The target was the bacterial large ribosomal subunit protein uL29.

Target sequence: MKAAEIRNYSDEELKKLLLEKKKQLMDMRFQHAMGQLRNTAQIKEVRRDIARIRTILRERELGIRR

Starting nanobody (VHH), numbered sequentially along the chain: QVQLQESGGGLVQPGGSLRLSCAASGLTYPILFMSWYRQAPGKERELVATTMREGDVSQYADSVKGRFTISRDNAKNTVSLQMNSLKPEDTAVYYCNLVLEVPGGEEDYWGQGTQVTVSS

Predicted structure:
């Protein structure tokens, strides 16, 4: 997801999305361990989305909106 | 030099309980995941339980859901596995695993393993 797209979400929506992304990451880790995950780059993509969401939530907490 | 020390394994009868513990030292990077794997003789190592550093998301193999609980104490860098209603098929060497977020990626660290034997 792009940062601009993430910034359209409210704080409550981002907190919910963050939890959903963490659950998705855990499901992908199990799929990978069972040899069922075709593209391991998806794990990295989900981790990056998590990091972006956390950064935007921290910026809003500090009063920075960019 | 990251070091992982497992403890709590042993021999137990079916239906019994054990609590495994894994203490980490020498951490130089943040933990991403704390996990327990197991390997039975002649089988591939399998992921049993995993949790994120925040402890808000945990997941389990279908074969252990409802019986095993992963927990952690970040102040002590310790992860535990409470194993209830143990079955003979739970017999395995159990390994503690940490995944750390390092520059440029991830690094896995493994304990030496602790034997769990469930036998009548």
């Amino acid at each position: 997801m792009k940062a601009a797209e993430i910034r359209n979400y409210s704080d409550e929506e981002l907190k919910k999305l963050l939890l959903e992304k963490k659950k998705q990451l855990m499901d992908m880790r199990f799929q990978h361990a069972m040899g069922q995950l075709r593209n391991t780059a998806q794990i990295k993509e989900v981790r990056r989305d998590i990091a972006r969401i956390r950064t935007i939530l921290r910026e809003r907490e500090l009063g920075i909106r960019r | 030099q990251v070091q992982l020390q497992e403890s709590g394994g042993g021999l137990v009868q079916p239906g019994g309980s054990l609590r495994l513990s894994c203490a980490a030292s020498g951490l130089t990077y943040p933990i991403l995941f704390m996990s327990w794997y197991r390997q039975a003789p002649g089988k591939e190592r399998e992921l049993v339980a995993t949790t994120m550093r925040e402890g808000d998301v945990s997941q389990y193999a279908d074969s252990v859901k409802g019986r095993f609980t992963i927990s952690r104490d970040n102040a002590k860098n310790t992860v535990s596995l409470q194993m209830n209603s143990l079955k003979p098929e739970d017999t395995a060497v159990y390994y503690c695993n940490l995944v750390l977020e390092v520059p440029g990626g991830e690094e896995d660290y493994w304990g030496q393993g602790t034997q769990v034997t469930v036998s009548s």

Nothing was measured in a lab: every structure was computed, and every effect was judged from the predicted interface.

Met52Leu with Glu106Phe was predicted to render the binder about as potent as the template, the best design so far and here the starting nanobody. In CDR2, Leu52 lay against the target's Lys22 and Met26, as methionine had. In CDR3, Phe106 gave up glutamate's salt bridge to target Arg47 but kept touching that residue and reached target Leu25 and Ile50. The binder shifted, and its Asp108 paired with target Arg29, so gains and losses may have cancelled. Neither substitution was kept.

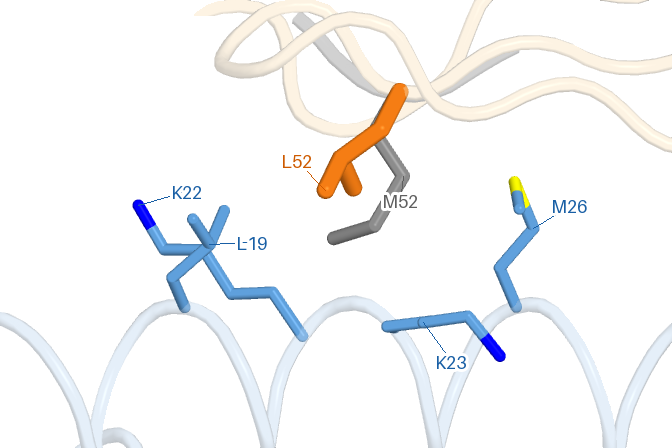
Met52Leu near target Lys22 and Met26, with the old binder laid onto the new pose; the old side chain is gray, the new one orange and the target's residues blue. Here and below, any dashes link polar atoms that lie close in one sampled model; the text follows the consensus of the predictions, so the two can differ.

Gln59Phe pushed predicted binding essentially nowhere. The CDR2 glutamine had rested on the target's Met26 and Phe30 and hydrogen-bonded to its Asp27. Phenylalanine touched the same residues, but its ring could not make that bond. The binder also settled differently, adding some packing while its Glu54 and Asp56 each lost a salt bridge. The template stayed as it was.

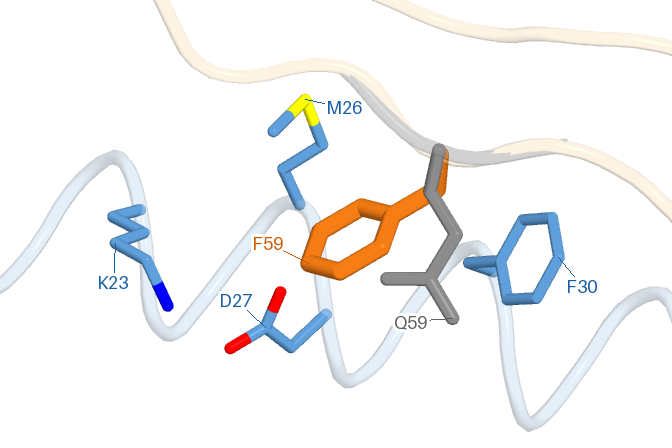
Gln59Phe with target Met26, Asp27 and Phe30, the old binder laid onto the new pose.

The Met52Leu and Arg53Tyr mutant was expected to leave the binder about as able to bind as before. Leu52 retained the target's Lys22 and Met26 and added Lys23. Binder Arg53 had sat near target Arg54, positive beside positive, whereas Tyr53 made no lasting contact. Relieving that repulsion should help in principle, but the binder moved, exchanging salt bridges from CDR2 for new ones from CDR3 to target Arg29. The pair was not adopted.

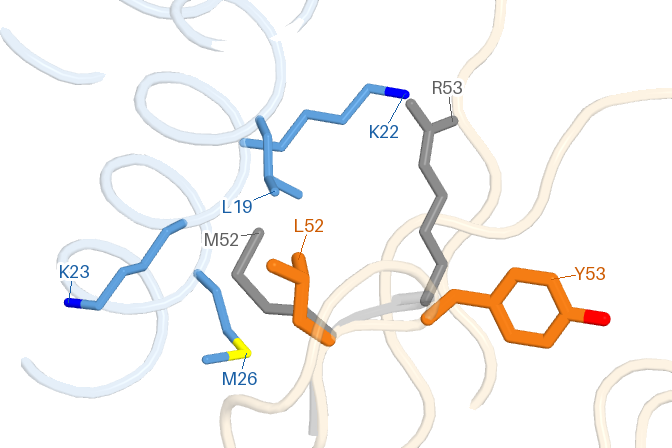
Met52Leu and Arg53Tyr, with the old binder laid onto the new pose and target Lys22, Lys23 and Met26 drawn.

The Met34Pro and Arg53Tyr mutant was a stronger predicted binder than the template. Position 34, in CDR1, stayed off the target as either residue, and Tyr53 again removed the like charge near target Arg54. Binder Leu32 gained contact with target Arg47, and binder Met52 with target Leu25. Proline may have reshaped CDR1, but it was not tried alone, and Arg53Tyr had brought no gain alongside Met52Leu, so the credit could not be assigned. This mutant became the template.

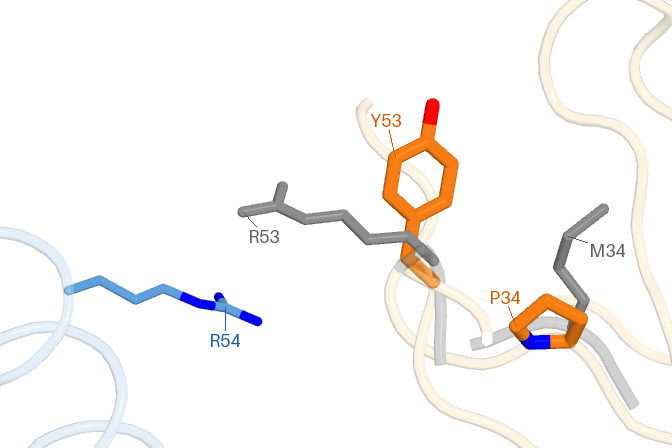
Arg53Tyr and Met34Pro, with target Arg54 drawn.

Phe33Leu with Glu54Leu was predicted to render the binder far less potent than the template. The model could not place this mutant reliably, so only the old contacts offered clues. In CDR1, Phe33 had spread across the target's Leu25, Met26, Arg29 and Arg47, while in CDR2, Glu54 had formed a salt bridge with target Arg54. Leucine offers neither a broad aromatic face nor a charge, and either loss might have been responsible. Both substitutions were dropped.

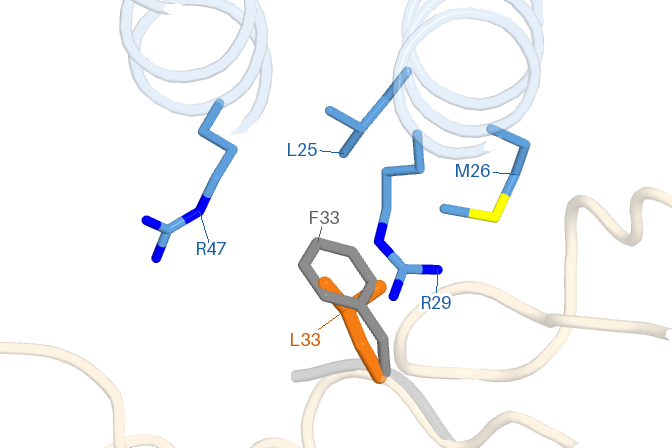
Phe33Leu, with the mutant laid onto the earlier design's pose beside target Leu25, Met26, Arg29 and Arg47.

Ser35Phe pushed predicted binding downward. The CDR1 serine had only grazed target Arg29, and the much larger ring did no more. The binder shifted, its Thr50 losing a hydrogen bond to Arg29 and its Met52 leaving target Leu25, although new contacts formed with target Lys22 and Met34. The extra bulk perhaps disturbed the fit without adding a useful contact of its own. Ser35 was retained.

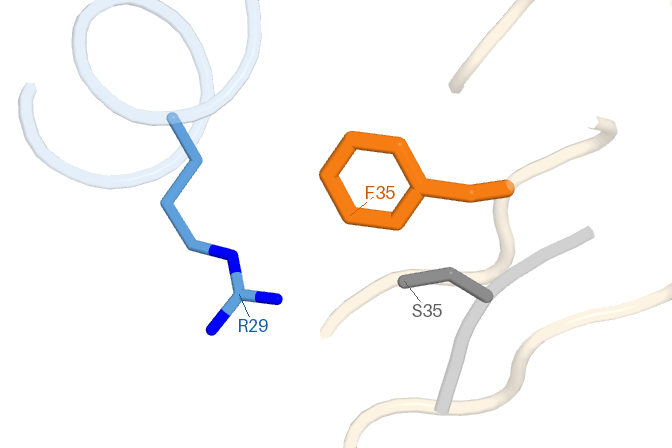
Ser35Phe beside target Arg29.

The Pro30Asp, Asp56Pro and Val102Thr mutant was expected to leave the binder better able to bind. Position 30 in CDR1 remained clear of the target, Pro56 in CDR2 surrendered aspartate's packing and salt bridge with target Lys22, and Thr102 in CDR3 just brushed target Arg54. The binder moved, bringing its Leu32 and Phe33 against Lys22 and its framework Leu47 against target Met34. The same contacts had appeared with Ser35Phe, so they did not explain the gain. Moving prolines may have altered the loops' shapes. All three substitutions entered the template.

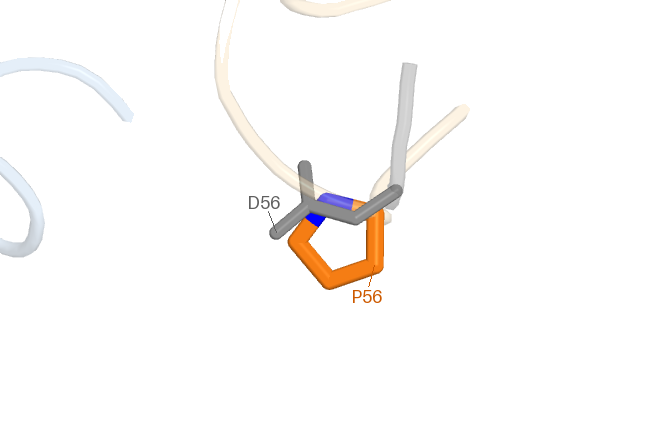
Asp56Pro, with the old binder laid onto the new pose and no target residue close enough to be drawn.

The Leu32Asp mutant was no different from the template in predicted binding, or nearly so. Aspartate kept this CDR1 position against target Lys22 and added a salt bridge to it. However, binder Glu101 traded its bridges to target Lys22 and Arg54 for one to Arg47, and binder Asp108 lost target Arg29. The new acid seemed to redistribute the charge pairs without improving on them. Leu32 stayed.

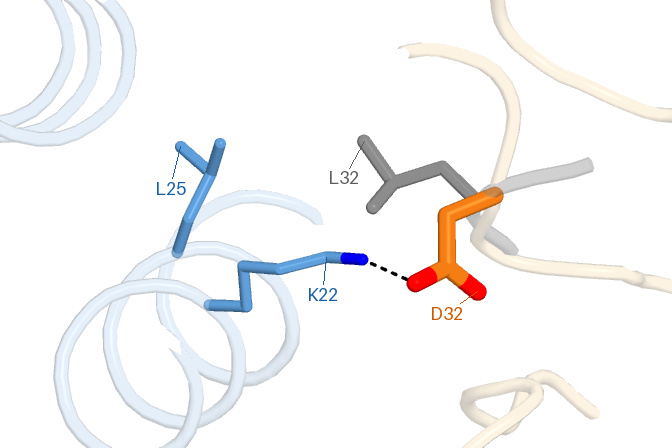
Leu32Asp with target Lys22 and Leu25.

Val99Trp with Glu101Asp, both in CDR3, was predicted to render the binder far less potent. Trp99 extended valine's contact with target Arg29 to Arg47, and Asp101 preserved glutamate's salt bridges to target Lys22 and Arg54. The conspicuous loss lay nearby, where binder Glu106 no longer bridged to Arg29 or Arg47, despite new hydrogen bonds to them from other binder residues. The bulky indole may have crowded those arginines, though the shorter acid could also have contributed. Neither was carried forward.

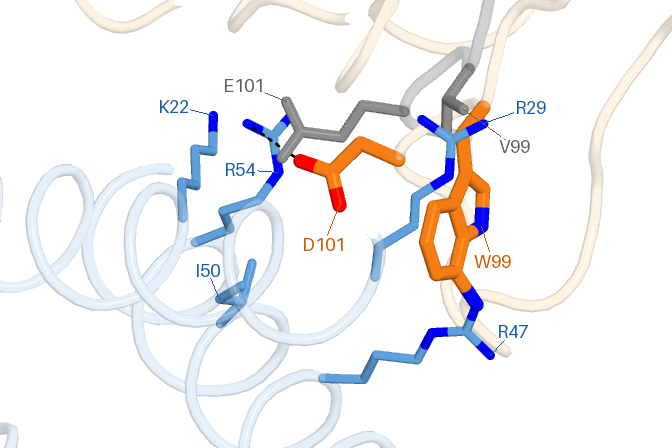
Glu101Asp and Val99Trp with target Lys22, Arg29, Arg47 and Arg54.

Together, Phe33Ile, Glu54Ser and Glu106Trp pushed predicted binding sharply downward, leaving no trustworthy model of the complex. In the template, Phe33 had covered the target's Lys22, Leu25, Met26 and Arg29, and Glu106 had bridged to its Arg29 and Arg47. Glu54 had only skimmed target Leu19. Losing the ring or the CDR3 charge therefore seemed the likelier cause, but this mutant could not separate them. The template was unchanged.

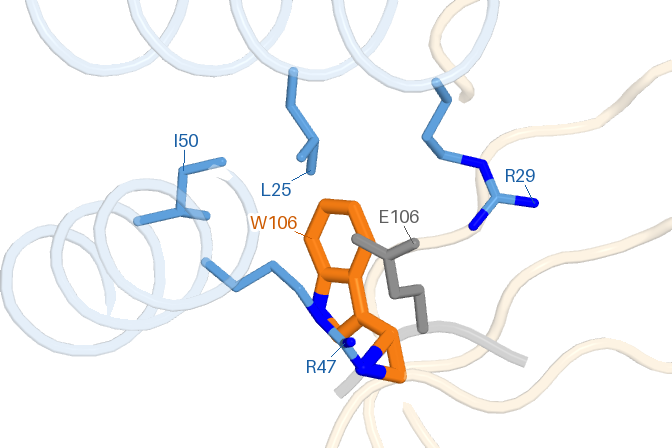
Glu106Trp with target Leu25, Arg29, Arg47 and Ile50.

The Met52Leu, Gln59Glu and Glu101Lys mutant was expected to leave the binder much less able to bind, and its placement was again uncertain. Met52 had lain along the target's Leu19, Lys22, Lys23 and Met26, and leucine had appeared tolerable there in earlier pairings. The charge changes were more suspect. Glu59 put an acid where glutamine had hydrogen-bonded to target Asp27, and Lys101 put a base where glutamate had paired with target Lys22 and Arg54. Either could have caused repulsion. None of the three was kept.

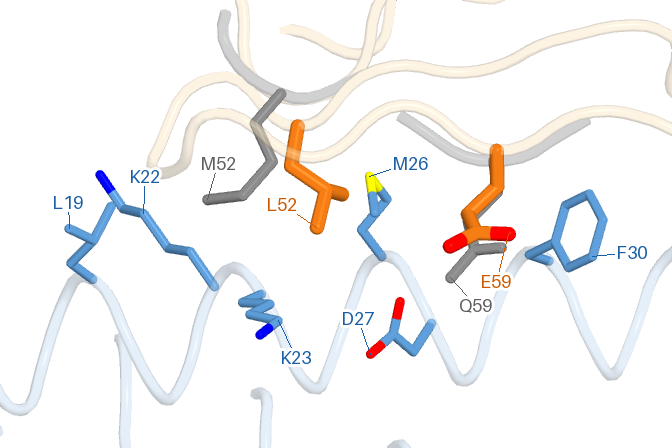
Met52Leu and Gln59Glu, with the mutant laid onto the earlier design's pose near target Lys22, Met26, Asp27 and Phe30.

The Glu106Trp mutant, this time with no other substitution, was a far weaker predicted binder than the template. Tryptophan still lay against the target's Leu25 and Arg47 but could not form glutamate's salt bridges to Arg29 and Arg47, and binder Phe33 lost contact with Arg29. Phenylalanine at 106 had been tolerated alongside Met52Leu, but in the starting design, where Glu106 paired only with Arg47. The acid may have mattered more once it also engaged Arg29. Glu106 remained.

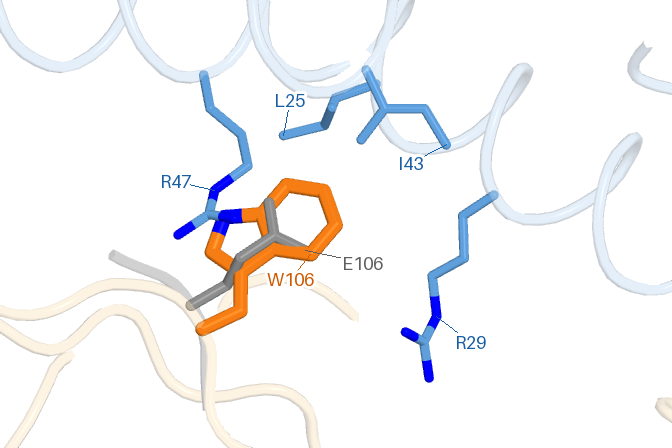
Glu106Trp among target Leu25, Arg29, Ile43 and Arg47.

Leu32Val was predicted to render the binder less potent than the template. Leucine had pressed against target Lys22, whereas valine scarcely reached it, and binder Glu106 lost its bridge to target Arg29. Since aspartate had held the lysine contact at no clear cost, reach seemed to matter more here than hydrophobicity: leucine and aspartate both extend farther from the backbone than valine. The substitution was discarded.

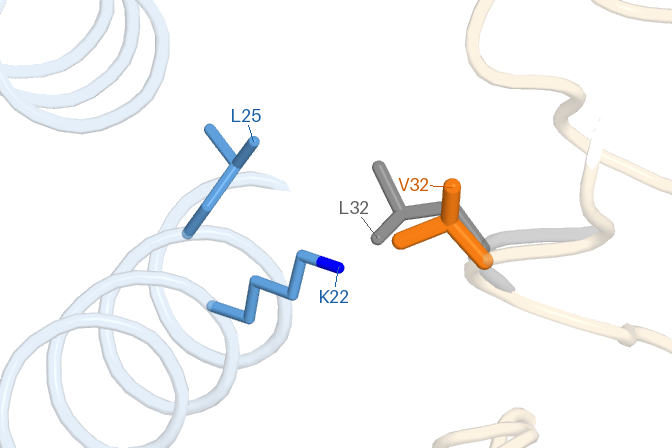
Leu32Val with target Lys22 and Leu25.

Phe33Ile, Thr50Arg and Gln59Tyr together pushed predicted binding steeply downward, and no dependable arrangement emerged. Besides removing the Phe33 ring, this mutant placed a long, charged arginine where CDR2's small Thr50 had fitted against the target's Met26 and Phe30. It also replaced the glutamine that hydrogen-bonded to target Asp27, though a ring at 59 had been tolerated earlier. Positions 33 and 50 were thus the likelier sources of trouble, and the template stood.

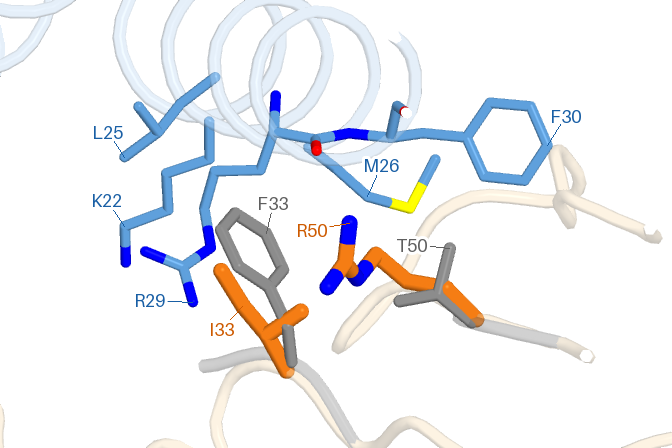
Phe33Ile and Thr50Arg, with the mutant laid onto the earlier design's pose near target Leu25, Met26, Arg29 and Phe30.

The Glu106Asn mutant was expected to leave the binder less able to bind. Shorter and neutral, asparagine made only glancing contact with the target's Leu25 and Arg47 and had no salt bridge to Arg29 or Arg47. With both a small polar residue and a large aromatic one falling short in this template, the site appeared to favor glutamate's combination of length and negative charge. Asn106 was not adopted.

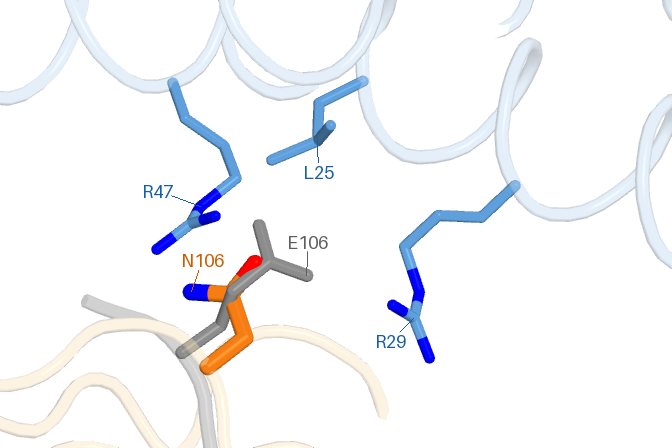
Glu106Asn with target Leu25, Arg29 and Arg47.

The Gly55Leu mutant was a stronger predicted binder than the template. Glycine, which has no side chain, had made no stable contact from this part of CDR2, while leucine settled against target Leu19. Neighboring binder Glu54 also came to rest on Leu19 and formed a salt bridge with target Lys22. The new hydrophobic contact plausibly drew the loop closer to the helix. This mutant became the template.

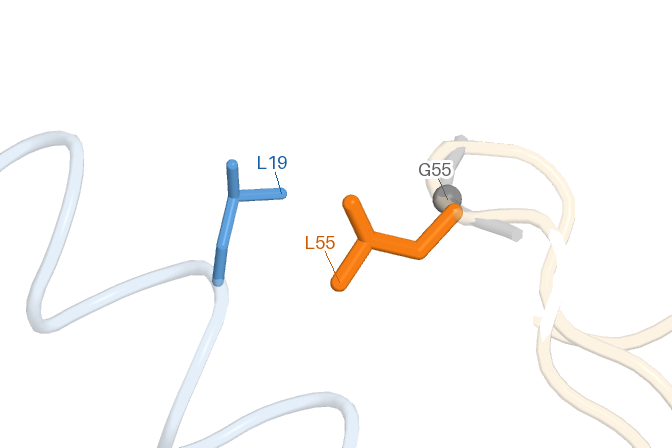
Gly55Leu beside target Leu19.

Leu32Tyr, Leu55Asn and Val57Phe together were predicted to render the binder less potent. Tyr32 kept target Lys22 and added Leu25, Asn55 still touched target Leu19, and Phe57 met the target's Lys23 and Met26 as valine had. However, binder Phe33 lost Lys22 and binder Glu54 lost Leu19. The new rings may have crowded their neighbors, or polar asparagine may have suited Leu19 poorly; the mutant did not distinguish these possibilities. None was kept.

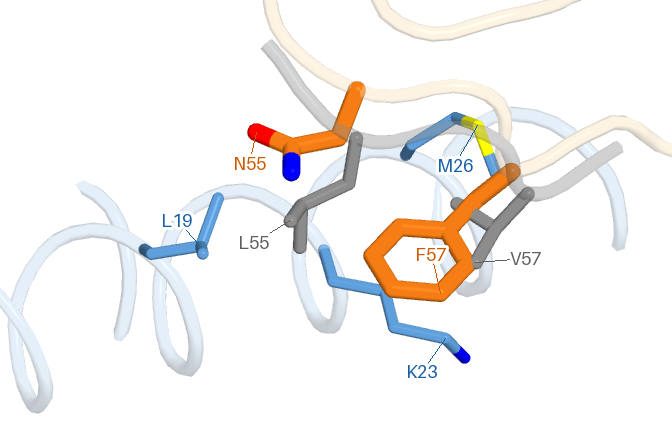
Val57Phe and Leu55Asn with target Leu19, Lys23 and Met26.

The best design overall carried Pro30Asp, Met34Pro, Arg53Tyr, Gly55Leu, Asp56Pro and Val102Thr. It had a confidently modelled interface and was predicted to bind far better than the starting nanobody.

Final sequence: QVQLQESGGGLVQPGGSLRLSCAASGLTYDILFPSWYRQAPGKERELVATTMYELPVSQYADSVKGRFTISRDNAKNTVSLQMNSLKPEDTAVYYCNLVLETPGGEEDYWGQGTQVTVSS

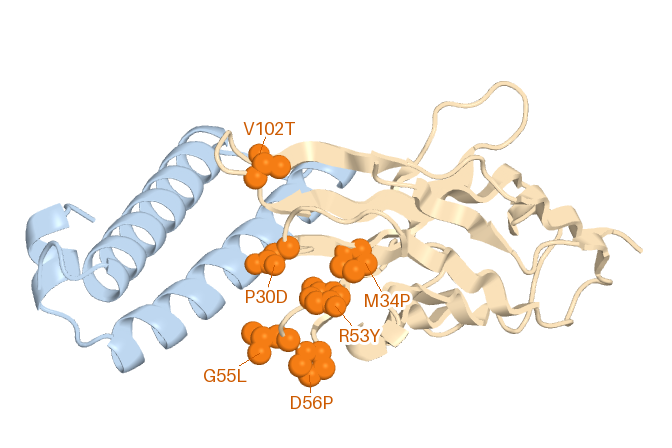
The whole final complex, with the target pale blue, the binder pale orange and the side chains that differ from the start as orange spheres.

The predictions favored a binder that covered the target's helical surface from Leu19 to Met34 with well-fitted, mostly nonpolar side chains. Binder Phe33 lay across target Lys22, Leu25, Met26 and Arg29, and every mutant lacking its ring fared far worse, although it was never changed alone. Binder Thr50, Met52 and Val57 surrounded target Met26, with Leu47 and Gln59 meeting target Phe30 and Gln59 also bonding to Asp27. Position 32 seemed to need enough length to reach target Lys22, and position 55 benefited from a leucine against target Leu19.

Around this patch, the predictions favored acids facing the target's basic residues: binder Glu54 toward Lys22, Glu101 toward Lys22 and Arg54, Asp108 toward Arg29, and, best supported by single substitutions, Glu106 toward Arg29 and Arg47. They disfavored removing that last charge in the improved binder, shortening Leu32 to valine, or placing a bulky ring at 35. Evidence from combined substitutions also argued, less firmly, against tryptophan at 99, arginine at 50, an acid at 59 and a base at 101. Some gains came with substitutions that hardly touched the target, so loop shape probably mattered too.